Substitutions in a nanobody modelled against a Weissella copper-binding protein

A proline, set in a short stretch between two cysteines, is the most distinctive residue of the site examined on this copper-binding protein from Weissella. It lies at the start of a helix, beside a strand and a loop. The binder was a nanobody (VHH) of 116 residues, with the binding loops CDR1, CDR2 and CDR3. All structures and outcomes described here came from a structural model and are unverified predictions rather than measurements.

Target sequence, possibly one domain of the protein: MANFKVTMQLDDLSCPSCMIKIQKALTGQPGLSKLNVLFNASKIKLVLDDTANNIENIQNILNHLGYPVQKVTVKE

Starting nanobody: QVQLQESGGGLVQAGGSLRLSCVASGRSVSNDMMVWFRQAPGKERKFVAAIHEDVTVYAESVKGRFTISRDNAKNTVHLQMNSLKPEDTAVYYCHSENLRTGVEYWGKGTQVTVSS

The two are predicted to dock like this:
């Protein structure tokens, strides 16, 4: 069991529609909470319950949307 | 052809509230992404808030203080601005984008001035 604070660095987000697409896609995922899409920093912050989801799944979702993750930082 | 007209700007004391409106004409924008941007003098235009269907997103600097909403029957988008700060001083622009075609329209802007 653990709730992890996750920050994902993306390539530059250049449009508000990118934020809307990311928000829609991740809001439906189990085990994610406190989702925050940071437009100016091009980052996504969330809290992960690693018994319900995992970093790889989140990255796959973002990659399929066209927003590849460049760096992931995880803290307890 | 879409025309966007903002209203509701003005001078307000810090801590106060304003409600901006953006009325679209020419066609319905109910399926468009509607966006508020702002531009302070000498600065780049910055994203404030967007709405598409039921999904809203906000810049970090305004989250919790500003609320974007729309009234499709009146072809209008609103920005409720509470707890205003001098840093919110800017010209606020309404923007529409059809996400399928990429066609965009911009309003002429409305000035918001927040005094301390």
């Amino acid at each position: 069991m653990a709730n992890f604070k996750v920050t994902m660095q993306l390539d530059d987000l250049s449009c508000p529609s990118c934020m809307i697409k990311i928000q829609k896609a991740l809001t439906g995922q189990p085990g994610l909470s406190k989702l925050n899409v940071l437009f100016n920093a091009s980052k996504i912050k969330l809290v992960l319950d690693d018994t319900a989801n995992n970093i790889e799944n989140i990255q796959n979702i973002l990659n399929h949307l066209g927003y590849p993750v460049q760096k992931v930082t995880v803290k307890e | 052809q879409v025309q966007l007209q903002e209203s509701g700007g003005g001078l307000v004391q810090a801590g106060g509230s304003l409600r901006l409106s953006c009325v679209a004409s020419g066609r319905s924008v109910s399926n468009d992404m509607m966006v508020w941007f702002r531009q302070a003098p000498g600065k780049e235009r910055k994203f404030v808030a967007a709405i598409h269907e039921d999904v809203t997103v906000y810049a970090e600097s305004v989250k919790g203080r500003f609320t974007i909403s729309r009234d499709n029957a009146k072809n209008t988008v609103h920005l409720q601005m509470n707890s205003l700060k001098p840093e919110d001083t800017a010209v606020y622009y309404c923007h529409s984008e059809n996400l399928r075609t990429g066609v965009e329209y911009w309003g002429k802007g409305t000035q918001v001035t927040v005094s301390s």

Residues are numbered sequentially along each chain, without an antibody numbering scheme. Each variant carried one substitution in the nanobody and was compared with the parent, meaning the best design up to that point. The starting design could not be placed on the target with confidence.

Following I51R in CDR2, the nanobody was predicted to bind about as tightly as the parent. Its position on the target was uncertain with either the hydrophobic isoleucine or the long, positively charged arginine, so no contact could be assigned to either. Ile51 was kept.

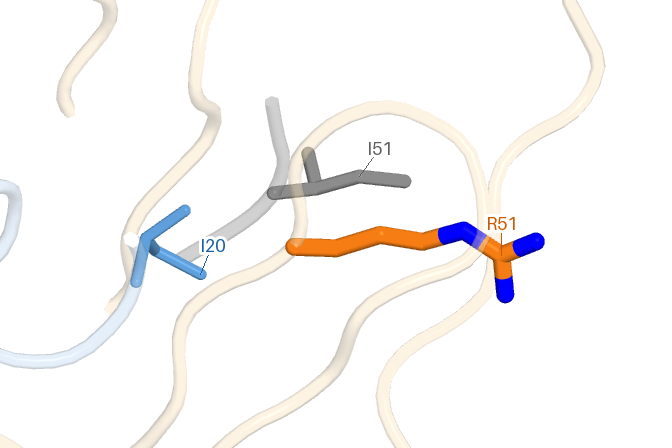
The I51R site near target Ile20, with the old side chain in gray, the new one in orange and target residues in blue. In every panel, a dashed line is a polar contact in that particular model; the text follows the consensus of the predictions, so the two can differ.

H52D, at the next CDR2 position, made no appreciable difference to predicted binding. Exchanging the imidazole ring for a short acidic side chain left the binding mode unresolved, and the comparison therefore said little about either residue. His52 stayed.

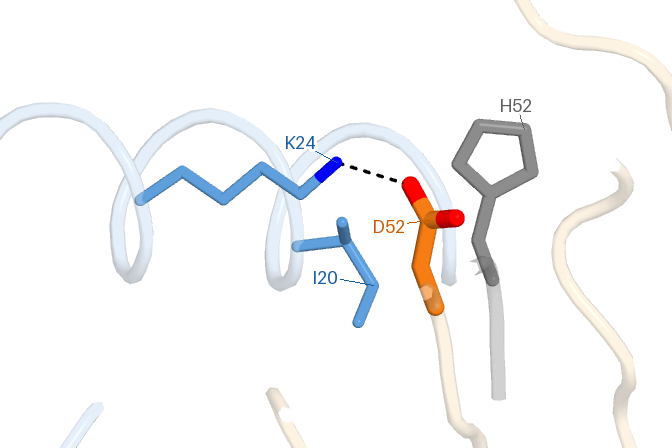
The H52D site with target Ile20 and Lys24.

The Y58W form, also altered in CDR2, performed on a par with the parent in the model. Whereas the tyrosine had no reliable placement, the tryptophan grazed Met19 on the target helix. So marginal a contact probably buried little of the larger ring, and the substitution was not adopted.

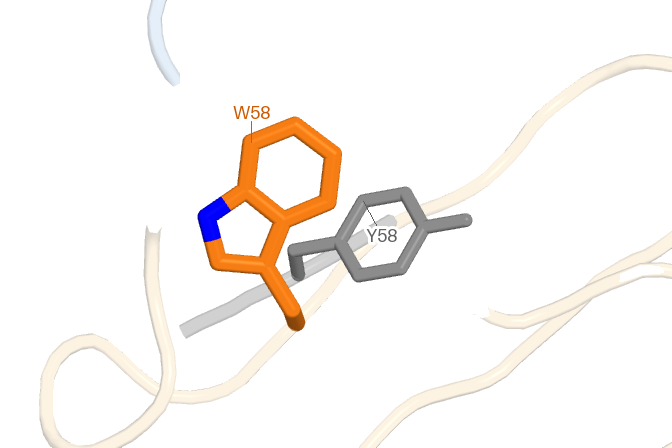
The Y58W site, with no target residue close enough to be drawn.

With Y58D, the expected binding strength was about that of the parent. The aspartate made only glancing contact with target Met19 and Val37. A large aromatic residue and a small acid had thus given the same result, suggesting that position 58 contributed little in this background. Tyr58 was retained.

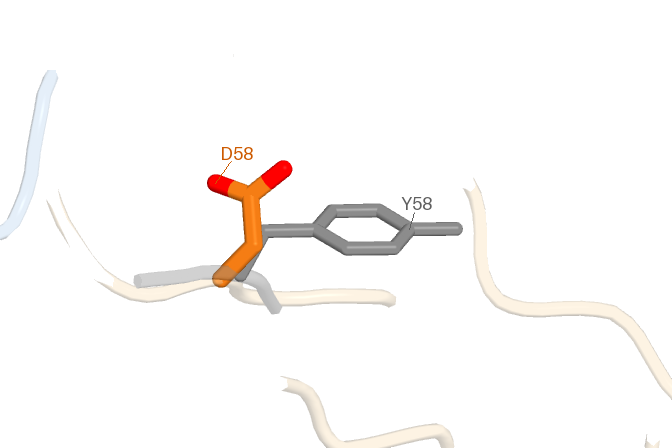
The Y58D site, with no target residue near enough to appear.

V57W in CDR2 was predicted to make binding stronger. The valine-bearing parent had no dependable binding mode, but Trp57 lay against Met19 and Ile20 of the target helix and formed a hydrogen bond with target Gln23. An indole ring offers both a broad nonpolar face and an NH donor, a combination suited to hydrophobic side chains bordered by an amide. It plausibly anchored the nanobody on the helix, and this variant became the parent.

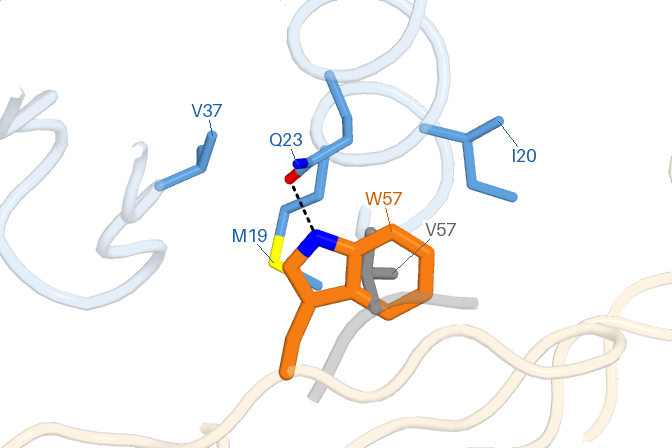
The V57W site with target Met19, Ile20, Gln23 and Val37.

Against the target, the E97D form, altered in CDR3, was computed to perform worse than the parent. Glu97 had formed a hydrogen bond with target Ser17, and with aspartate the nanobody could no longer be positioned reliably. Aspartate keeps the charge but is one methylene group shorter, so the likely problem was reach. Glu97 was kept.

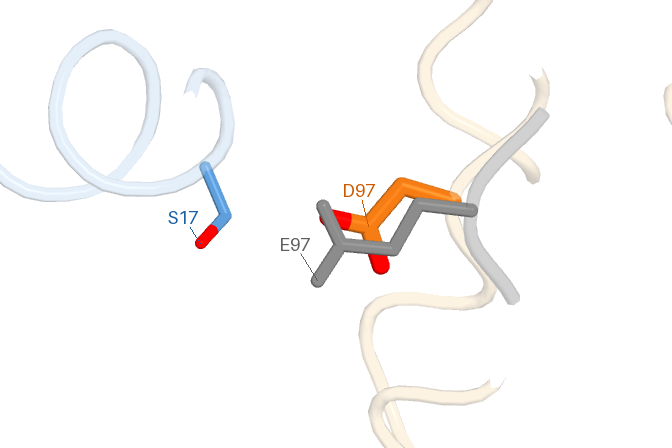
The E97D site with target Ser17.

Following V55L in CDR2, the nanobody was expected to bind more tightly. Val55 had made no persistent contact, while the longer leucine just reached target Gln23 and Lys24. Elsewhere in the loop, Glu53 gained a salt bridge to target Lys24, and Trp57 now rested against target Gln23. Because the leucine's own contacts were light, the benefit may have come from better seating of CDR2 along the helix. The V57W+V55L design became the parent.

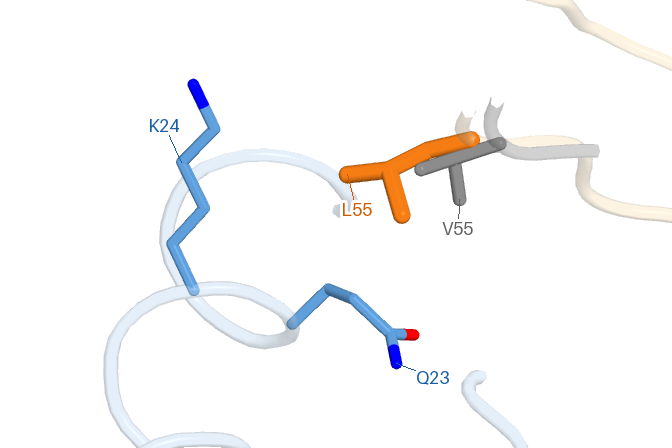
The V55L site with target Gln23 and Lys24.

E97D, introduced into this new parent, made predicted binding weaker. The hydrogen bond from Glu97 to target Ser17 gave way to a faint contact between the aspartate and that serine. This was consistent with a carboxylate held too far back to accept the bond, and the glutamate remained.

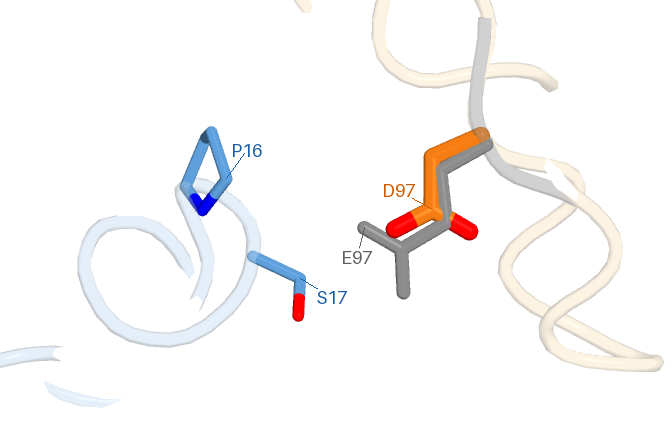
The E97D site with target Pro16 and Ser17.

The L99N form, altered in CDR3, fared worse than the parent in the model. Leu99 had been in close contact with target Ile20, which the asparagine only brushed. The two side chains are broadly similar in shape, but a polar amide is a poor partner for an aliphatic surface, so lost hydrophobic contact was the probable cause. Leu99 was retained.

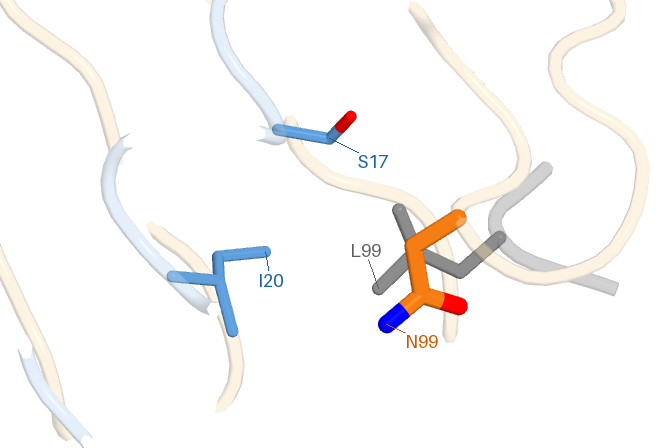
The L99N site with target Ser17 and Ile20.

With H52D in the V57W+V55L parent, the nanobody was predicted to bind far less tightly. Histidine and aspartate both sat against target Ile20, but the salt bridge between nanobody Glu53 and target Lys24 disappeared. A negative charge beside a nonpolar side chain, and directly next to another acid, may have disturbed the loop. The same substitution had been neutral in the starting design, presumably because there was then no settled interface to disrupt. His52 was kept.

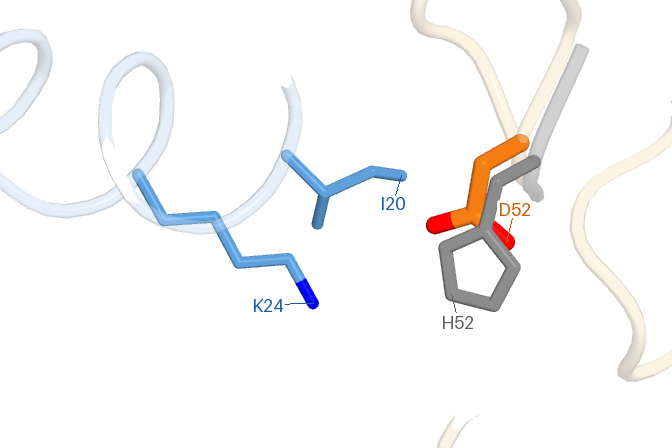
The H52D site in the V57W+V55L background, with target Ile20 and Lys24.

M33Y in CDR1 made binding much weaker in the prediction. Met33 had fitted against target Pro16, Ser17 and Ile20 at the start of the helix, and with tyrosine the model found no convincing placement for the nanobody. A flexible methionine can follow an uneven surface, whereas the rigid, bulkier ring probably could not be accommodated. The variant was discarded.

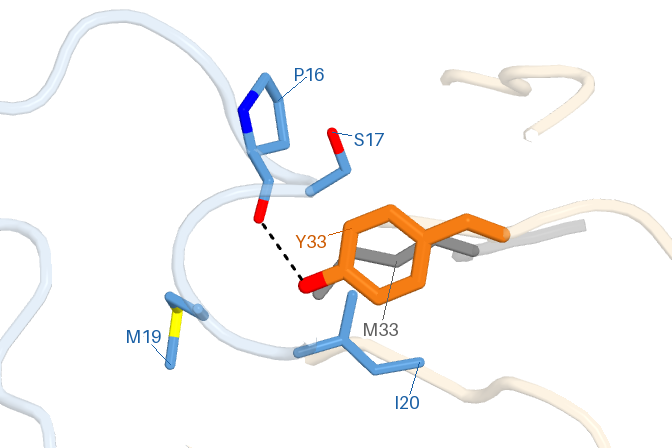
The M33Y site with target Pro16, Ser17, Met19 and Ile20.

The M33A form was computed to perform far worse than the parent. Of the methionine's contacts, alanine kept only a trace of the one with target Ile20. CDR3 also rearranged its contacts: His95 met target Pro16, and Glu97 and Leu99 settled against target Ser17, but Leu99 left target Ile20. The new contacts evidently did not make up for uncovering the isoleucine. Taken with the tyrosine result, this suggested that position 33 needed a side chain that filled the space without crowding it, and Met33 stayed.

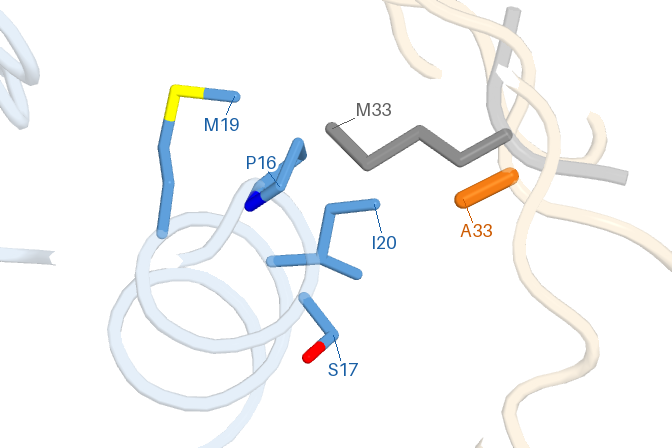
The M33A site with target Pro16, Ser17, Met19 and Ile20.

Following V35I in CDR1, the nanobody was expected to bind much less tightly. Both residues contacted target Pro16, so the local contacts did not explain the size of the loss. Further away, the salt bridge from Glu53 to target Lys24 was lost, while framework Glu60 gained one to target Lys45. One interpretation is that the extra carbon, pressed against the rigid proline ring, shifted the nanobody as a whole. Val35 was retained.

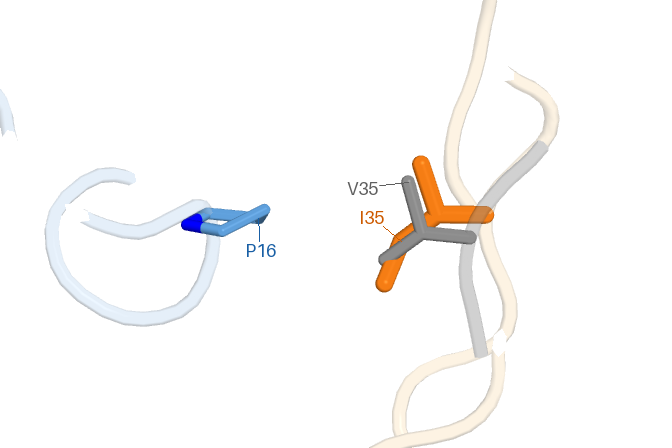
The V35I site with target Pro16.

A50G in CDR2 was predicted to strengthen binding. Ala50 had only skimmed target Met19, and the glycine had no lasting contact of its own. However, His95 came to rest against target Pro16 and Glu97 added a hydrogen bond to the backbone of target Ser17, although Met33 lost its contact with that serine. Removing the methyl group may have provided room or backbone flexibility that let CDR3 fit the start of the helix more closely. The V57W+V55L+A50G design became the parent.

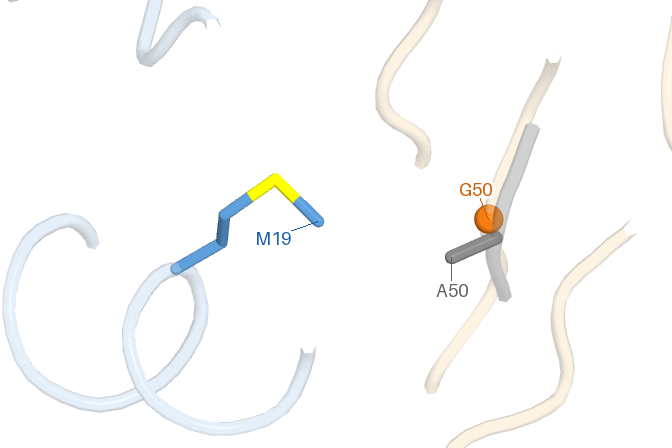
The A50G site with target Met19.

In this background, the E97D form performed worse than the parent in the model. Glu97 had hydrogen-bonded to both the side chain and the backbone of target Ser17, whereas aspartate made only slight contact. Nanobody Glu60 also exchanged its hydrogen bond with target Asn36 for a salt bridge with target Lys45. The shorter acid had now lowered predicted binding in three different parents, which supported a requirement for length at this position. Glu97 was kept.

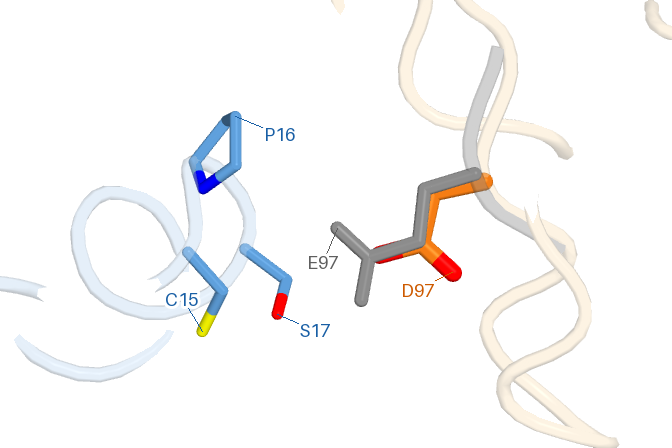
The E97D site with target Cys15, Pro16 and Ser17.

With L55Y, the nanobody was predicted to bind about as tightly as the parent. Leu55 by now lay firmly against target Gln23, and the tyrosine extended this contact to target Lys24. The added contact brought no clear benefit, perhaps because these flexible polar side chains offered little further nonpolar surface to bury. Leu55 remained.

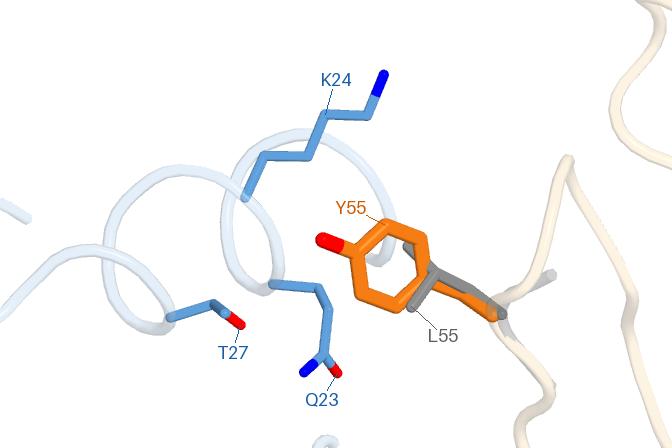
The L55Y site with target Gln23, Lys24 and Thr27.

V35T left predicted binding essentially unchanged. Threonine contacted target Pro16 as valine had, and framework Phe37 of the nanobody gained a contact with target Phe39. Threonine is close to valine in size and shape, while isoleucine is larger, so bulk appeared to matter more here than polarity, although the two substitutions were made in different parents. Val35 was kept.

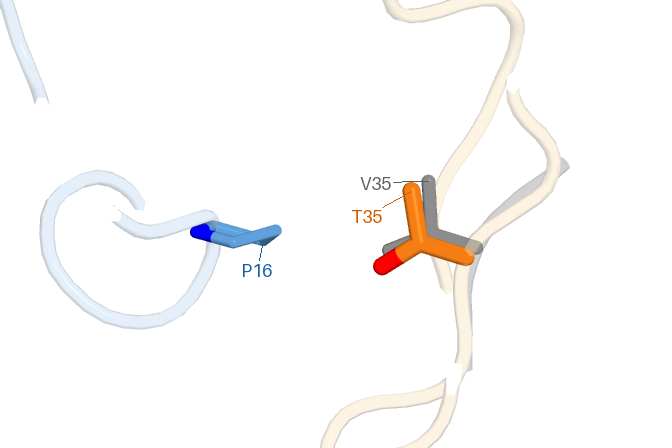
The V35T site with target Pro16.

The best design overall was V57W+V55L+A50G, with all of its substitutions in CDR2. It was predicted to bind far better than the starting nanobody, and its interface was modelled with confidence.

Final nanobody: QVQLQESGGGLVQAGGSLRLSCVASGRSVSNDMMVWFRQAPGKERKFVAGIHEDLTWYAESVKGRFTISRDNAKNTVHLQMNSLKPEDTAVYYCHSENLRTGVEYWGKGTQVTVSS

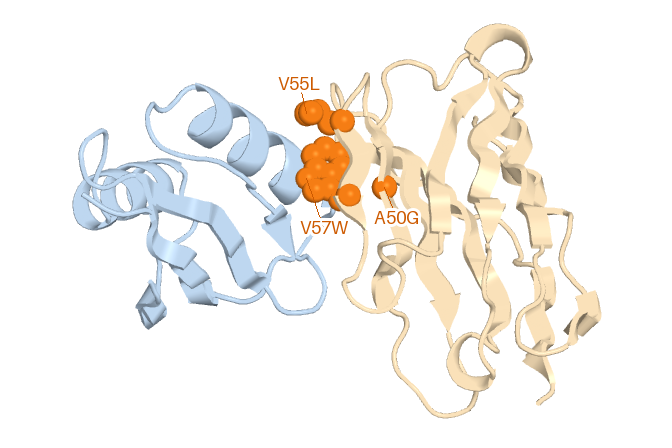
The whole final complex, with the target in pale blue, the nanobody in pale orange and the side chains that differ from the start as orange spheres.

The predictions favored a binder that covered the nonpolar residues of the target helix and placed polar partners around them. Target Pro16 was enclosed by nanobody Met33, Val35, Phe37 and His95, and target Ile20 by Met33, His52, Trp57 and Leu99. The preferred side chains were a large aromatic hydrogen-bond donor at 57, spanning target Met19, Ile20 and Gln23, a flexible hydrophobic residue at 33, histidine at 52 and leucine at 99. Position 35 accepted valine or threonine, position 55 accepted leucine or tyrosine beside target Gln23, and glycine was favored over alanine at 50.

At the edges, the model favored glutamate at 97, long enough to reach target Ser17, and the salt bridge from Glu53 to target Lys24 accompanied the better designs. Framework residues, which were not varied, completed the interface. Phe47 lay against target Met19 and Phe39 and made a backbone hydrogen bond to target Asn40, which Lys46 also contacted, while Glu60 hydrogen-bonded to target Asn36 and leaned on target Leu38. The predictions argued against aspartate at 52 or asparagine at 99 facing target Ile20, a bulky ring or a very small residue at 33, extra bulk at 35, and a shortened acid at 97.